# Side-chain substitutions in a nanobody against a Desulfosporosinus B12-binding domain-containing protein

The target is a B12-binding domain-containing protein from Desulfosporosinus.

Target sequence: MSNYYEEISQNVITGQLDRVTQLTQQAIDAGNDPVEIINQGLILGMSVVGARFKSGQMFVPEVLMSARSMTAGMDMVKPLILSEDIPS

Starting nanobody, numbered sequentially along the chain: QVQLVESGGGLVQAGGSLRLSCTASGYTGSFELVAWYRQAPGKERELVAAIILYNIRVYADSVKGRFTISRDNTKNTVSLQMDSLKPEDTAVYYCNAPGLRSDTGSFLEFWGQGTQVTVSS

This is the structural model for those sequences.
């Protein structure tokens, strides 16, 4: 599916850690830009969580599961960015 | 035992600034969610600001643009910078950290004792 970012965001919102890692790996394997996976998938999902927490539509346990789901995806993607050397 | 210690409260004139700090003692890990709440006399406790992970920040509408929450993992400290203070910001401010992970999957919740902020007109 070419819409990995939307699916990643949705599964971050719902706290589906295993699904986030699966979709993140699929996005990587499909050649998506690691920076876009982070910004358009993972972080965007957590921004929705933050808004729902503010409005009382999500509770602390749900927010924490979303945070952990995002962290799992982030841990997969960040090494791909860090492997791009920036010579000094 | 894990304790949250608030500091930085006090008396300030309207338009002034204060910086609150919340430091965890007895725990060297990081919190996934830290929030500031406040309670004025005769009112219910309300969310002021929260930081989720390192950089997802949430603000109540009444403080947006005036307050800034930030995190310093090297000191295990979360701070609330309060600028352009108004008399209606007068309250006891509480730090809350429900994000301490337990190895059993349970979530632990900690509250500070509160720090008074008084803004005179």

All structures and binding outcomes described here are computational predictions, and none comes from an experiment.

## 1. A50L+P98L+R101Q

With A50L+P98L+R101Q, the modelled interaction becomes far weaker than in the starting design. Originally, binder A50 in CDR2 rests against target F53 and P98 in CDR3 against target V60, while R101 makes no lasting contact. The variant cannot be placed reliably. The leucines may crowd the interface, although their effects cannot be separated.

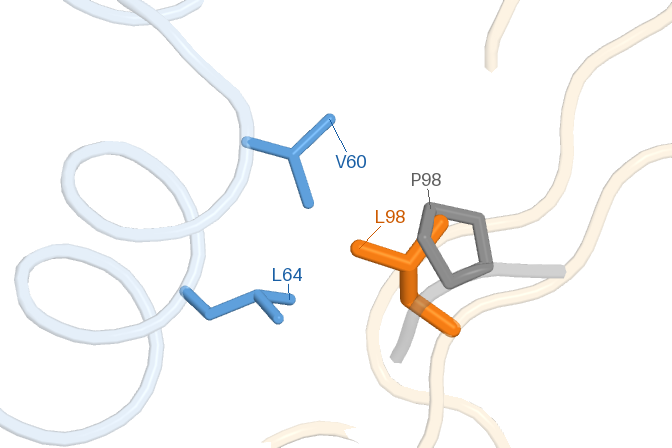
P98L near target V60 and L64, with the variant laid onto the earlier pose (old side chain gray, new orange, target residues blue). Here and below, any dashes link polar atoms that lie close in one sampled model; only those that persist from model to model count as bonds in the text.

## 2. L33F+I52Y+R101Y

The combination L33F+I52Y+R101Y weakens the modelled interaction. In CDR1, F33 keeps the leucine's contacts with target F53 and V60 and adds V63. In CDR2, Y52 leaves target M46 and V63 for A67 and M70, hydrogen-bonding to T71 and the A67 backbone. Binder Y101 stays unengaged, and Y59 loses its backbone hydrogen bond to target K54. The new contacts apparently do not repay those lost.

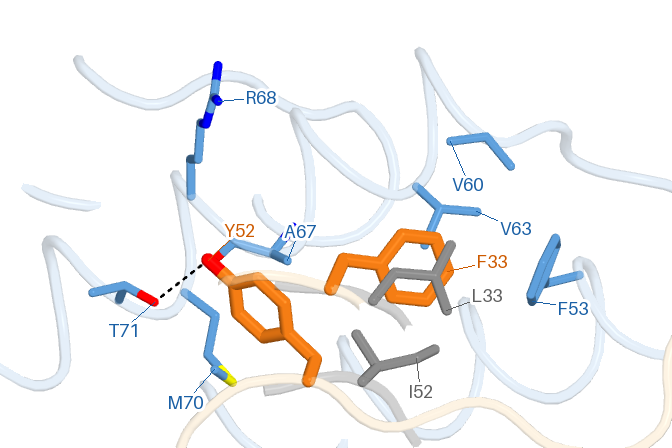
I52Y and L33F among target F53, V60, V63, A67, M70 and T71.

## 3. L33Y+Y59W+G99Q

L33Y+Y59W+G99Q gives a weaker modelled interaction than the start. Y33 meets target F53 and V60 as leucine did, but W59 lacks the backbone hydrogen bond to target K54, and Q99 loses glycine's faint contact with target L64. Binder I52 and V58 also leave target M46 and G50, suggesting that CDR2 sits less snugly.

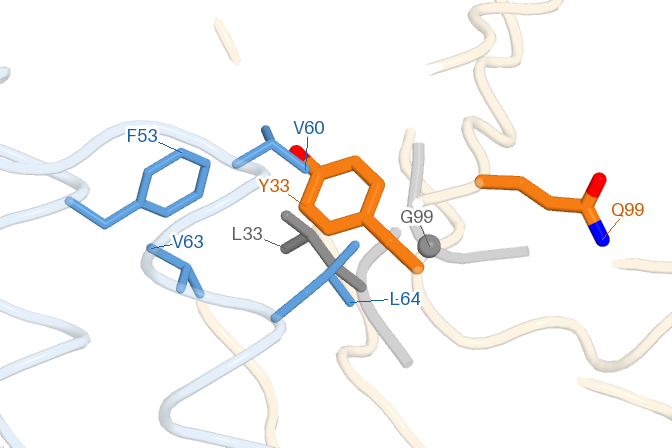
L33Y and G99Q with target F53, V60, V63 and L64.

## 4. E109N

E109N leaves the modelled interaction essentially unchanged. Neither glutamate nor asparagine at this CDR3 position holds a target contact, so the charge seems dispensable. The starting design is retained.

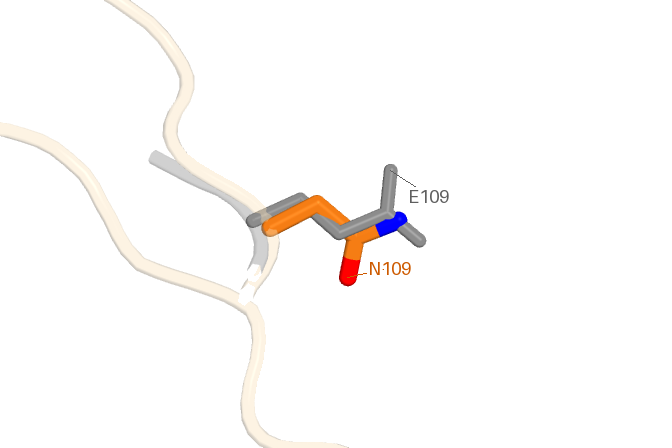
E109N, with no target residue near enough to draw.

## 5. I52E+L53I+F107Q

The design carrying I52E+L53I+F107Q has a much weaker modelled interaction. All three original residues cover nonpolar target surface: I52 at M46 and V63, L53 at A67 and M70, and F107 at P61 and L64. No dependable pose emerges, plausibly because burying glutamate and glutamine there strips them of water without supplying polar partners.

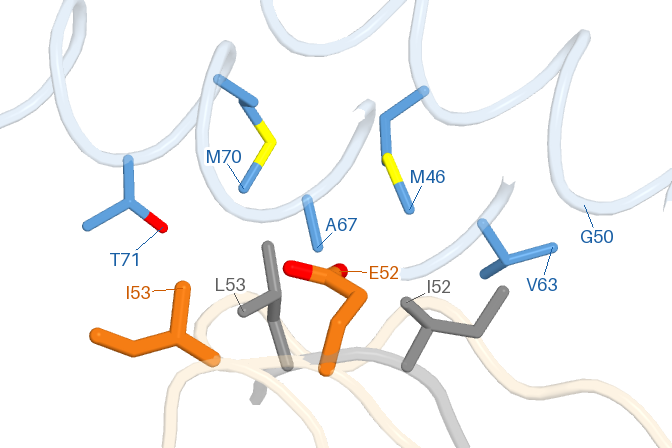
I52E and L53I with target M46, V63, A67 and M70.

## 6. E32L+A50L+F107L

After E32L+A50L+F107L, the modelled interaction is weaker. Binder position 32 trades a salt bridge with target R68 for packing against A67 and R68. L50 still meets target F53, but binder L33 no longer does, and L107 only grazes the target where phenylalanine packed. Since a pose survives, A50L alone probably does not explain design 1.

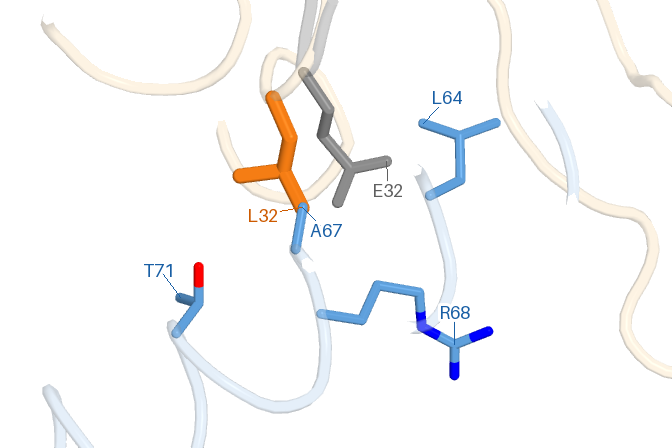
E32L beside target L64, A67, R68 and T71.

## 7. A50I+P98V+G99M

Introducing A50I+P98V+G99M weakens the modelled interaction sharply. Compact binder residues facing target F53, V60 and L64 give way to branched or longer ones, and the complex has no trustworthy arrangement. As in design 1, lack of room is a possible cause.

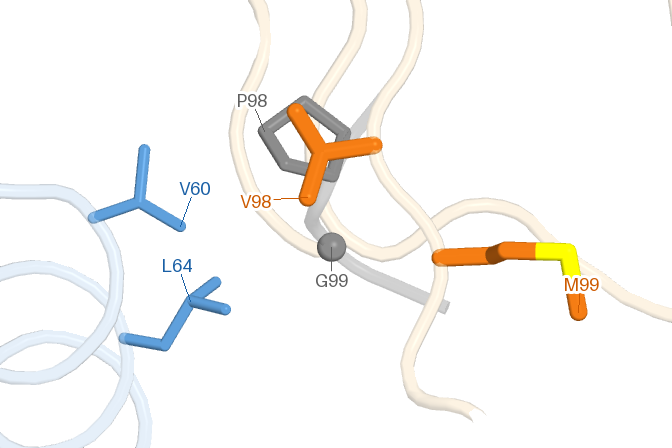
P98V and G99M near target V60 and L64.

## 8. P98A

P98A strengthens the modelled interaction and gives the best design so far. Proline lay against target V60, whereas alanine only brushes V60 and L64. Binder L33 gains target V63, although I52 loses target M46 and Y59 its hydrogen bond. These contacts do not clearly explain the gain; removing the ring may let CDR3 settle more comfortably.

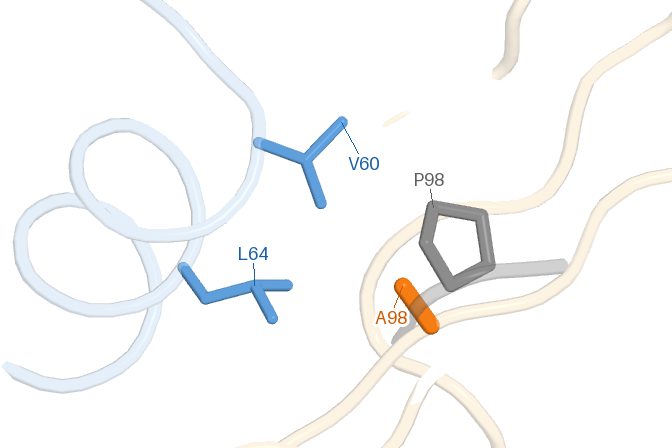
P98A facing target V60 and L64.

## 9. Y54S+G99T+G105L

Added to the P98A design, Y54S+G99T+G105L makes little difference to the modelled interaction and is not kept. S54 gives up tyrosine's marginal contacts with target M74 and K78, T99 skims target L64, and L105 skims target M65 and R68. All three positions appear peripheral in this pose.

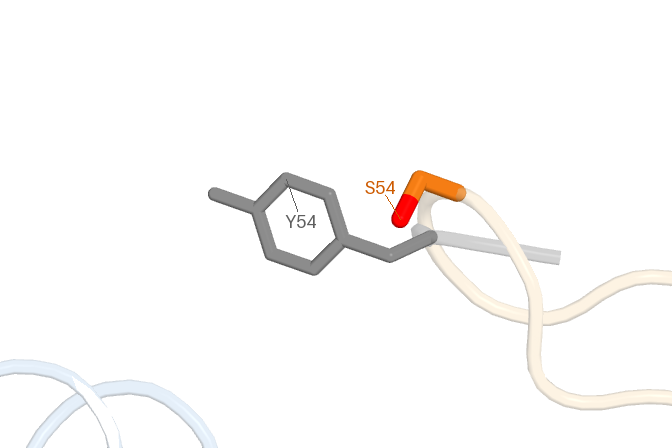
Y54S, with the old binder laid onto the new pose and no target residue within drawing range.

## 10. F107L

With F107L, the modelled interaction stays level with the best design so far. Phenylalanine lies against target V60, P61 and L64, which leucine touches only lightly. The aromatic ring therefore seems to bring little net benefit, though the substitution is not adopted.

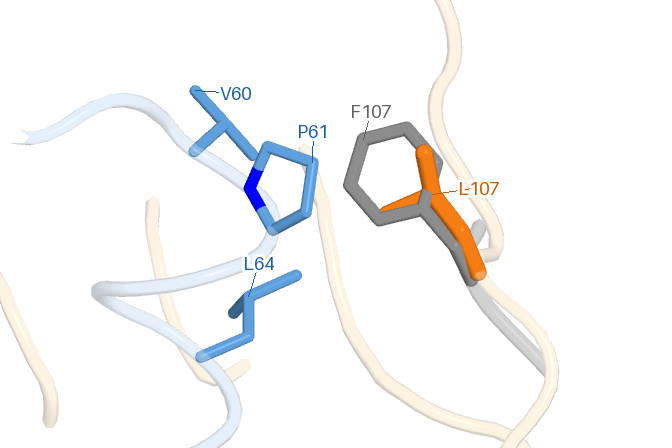
F107L opposite target V60, P61 and L64.

## 11. A98M

A98M makes the modelled interaction far weaker. Methionine presses against target V60 and L64, which alanine hardly reached, but binder L33 loses target V63 and F107 loses target V60. The longer side chain may wedge the surfaces apart, gaining contacts at its neighbours' expense.

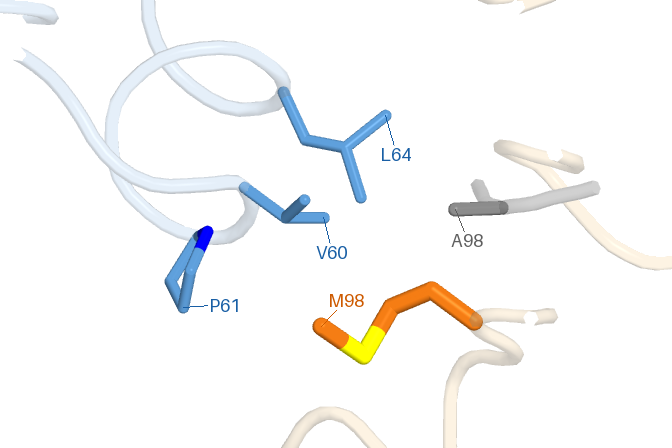
A98M with target V60, P61 and L64.

## 12. F107Y

F107Y neither strengthens nor weakens the modelled interaction appreciably, and is set aside. Tyrosine covers target V60, P61 and L64 just as phenylalanine does, and its hydroxyl finds no evident partner on this nonpolar patch.

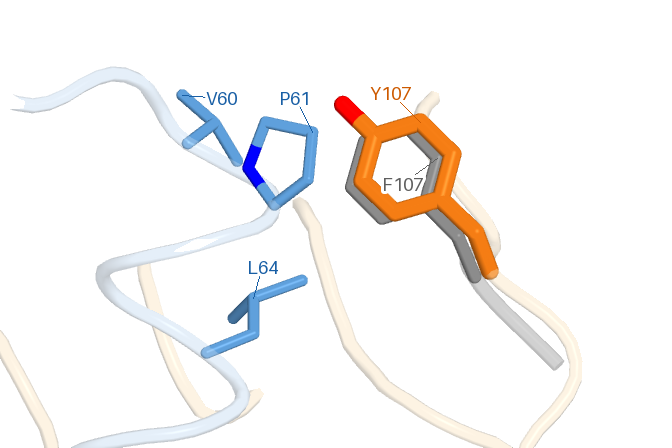
F107Y against target V60, P61 and L64.

## 13. A98L

The substitution A98L greatly weakens the modelled interaction. Alanine fitted lightly beside target V60 and L64, whereas leucine yields no reliable pose. Together with A98M, this suggests a tight size limit, which could also account for designs 1 and 7.

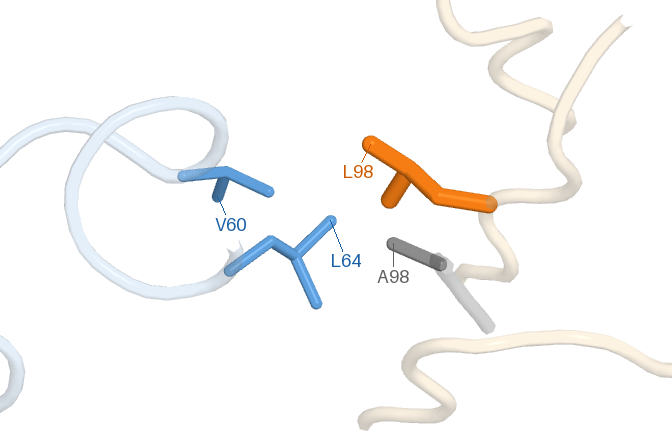
A98L near target V60 and L64.

## 14. F107V

With F107V, the modelled interaction grows stronger, making P98A+F107V the best design so far. Valine keeps target P61 and L64, while binder E109 takes over target V60. Binder I52 regains target M46, and Y59 its backbone hydrogen bond to target K54. Since leucine and tyrosine were neutral, valine's shorter, branched shape may be what improves the fit.

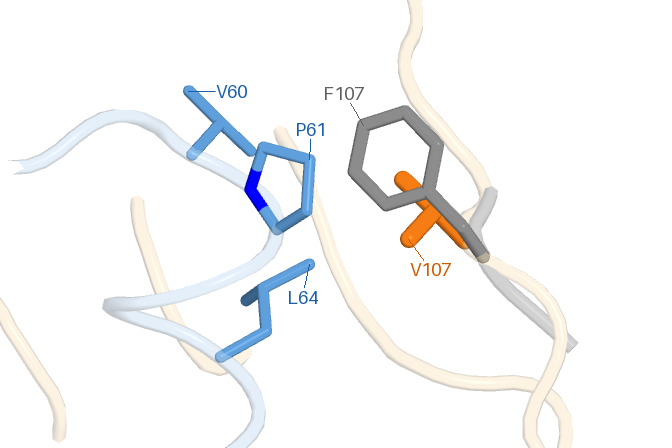
F107V beside target V60, P61 and L64.

## 15. S102D

S102D has no clear effect on the modelled interaction and is not carried forward. Unlike the unengaged serine, aspartate forms a salt bridge with target R68, which also bonds with binder E32 and L100. Binder A50, however, loses target F53. That loss, or the cost of desolvating the charges, may cancel the gains.

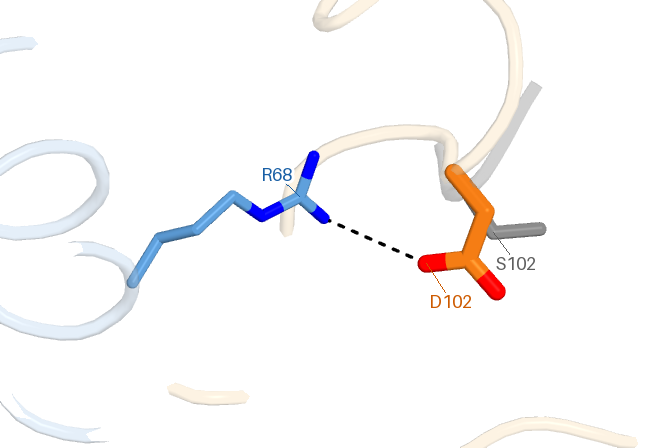
S102D with target R68.

## 16. I52V+Y59W+E109R

I52V+Y59W+E109R leaves the modelled interaction much weaker than in the best design so far. The shorter V52 keeps target V63 but not M46, W59 again lacks the hydrogen bond to target K54, and R109 still meets target V60. Binder E32, A50 and A98 also lose packing, so the loosening is widespread and cannot be assigned to one substitution.

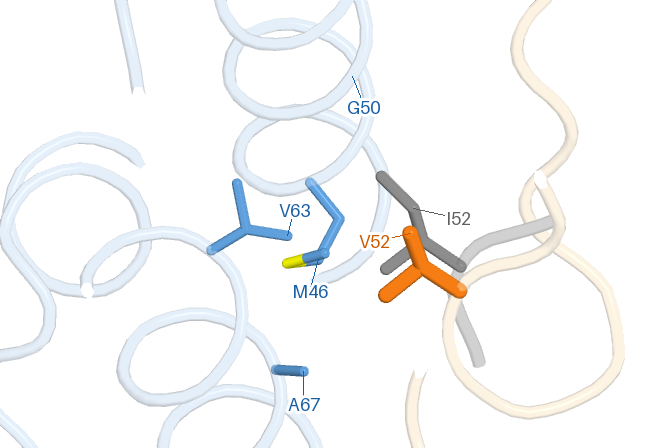
I52V among target M46, G50, V63 and A67.

## 17. T28S

Under T28S, the modelled interaction holds steady. Neither residue at this CDR1 position engages the target consistently, so the lost methyl group presumably matters little. Threonine stays.

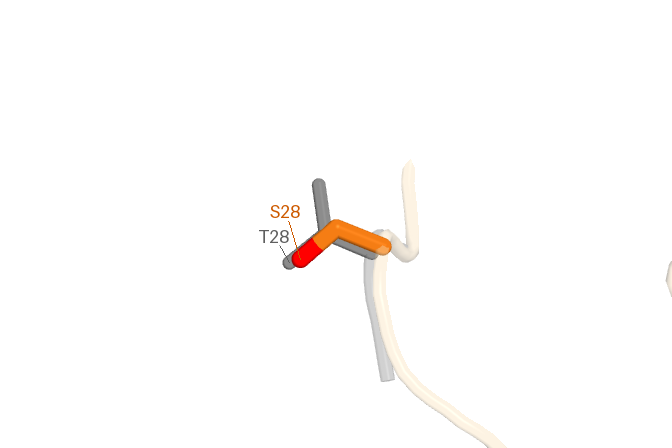
T28S, with no target residue close enough to show.

## 18. E32L+I52L+E109N

E32L+I52L+E109N produces a stronger modelled interaction and is kept. Binder E32, by now resting on target A67 without its original salt bridge, becomes a leucine that spans target L64 and A67. L52 and N109 touch the target more lightly than their predecessors, while binder Y54 gains target I43 and M74. Added nonpolar packing may explain the gain, but no single substitution can be credited: E32L also appeared in the weaker design 6, and E109N was neutral in the starting design.

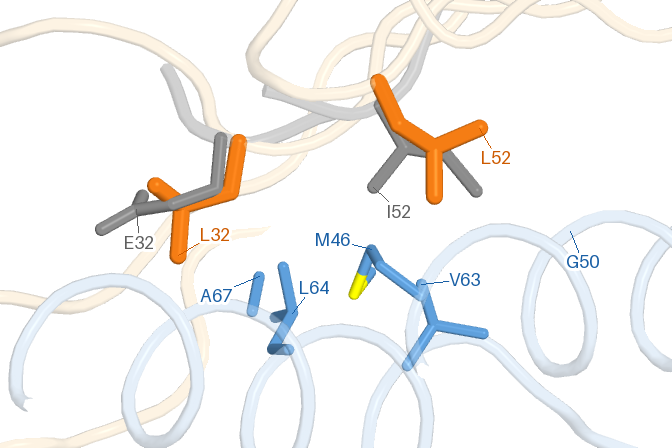
I52L and E32L with target M46, G50, V63, L64 and A67.

## The resulting design and what the target favors

The best design overall is E32L+I52L+P98A+F107V+E109N. Its interface is confidently predicted, and its modelled interaction is far stronger than at the start.

Final sequence: QVQLVESGGGLVQAGGSLRLSCTASGYTGSFLLVAWYRQAPGKERELVAAILLYNIRVYADSVKGRFTISRDNTKNTVSLQMDSLKPEDTAVYYCNAAGLRSDTGSVLNFWGQGTQVTVSS

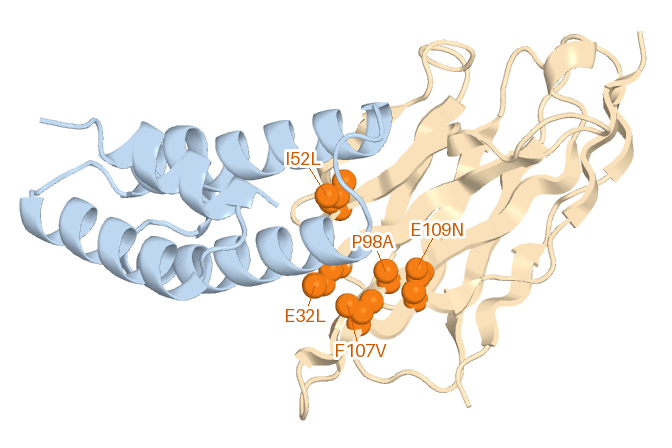
The final complex, with the target pale blue, the binder pale orange and side chains that differ from the start as orange spheres.

The predictions favor a closely fitting, mostly nonpolar surface against the target's helices. Binder L33, L47 and A50 gather around target F53, while L32, A98, L100 and V107 surround target L64. In CDR2, I56 covers target M46, L53 meets target M70, and Y54 spans target I43, M70 and M74. Polar contacts involve two target lysines: K54 pairs with binder D61 and the Y59 backbone, and K78 hydrogen-bonds with binder Y54.

The clearest predicted preferences, each isolated by a single substitution, are alanine at binder position 98 and valine at 107. Leucines at 32 and 52 are favored in combination with N109. Above all, the predictions argue against bulk at 98. Less certainly, because these occur only in combinations, they disfavor larger residues at 50, aromatics at 33, glutamate, tyrosine or valine at 52, and tryptophan at 59. An added salt bridge to target R68 brings no predicted gain, suggesting that overall fit matters more here than extra contacts.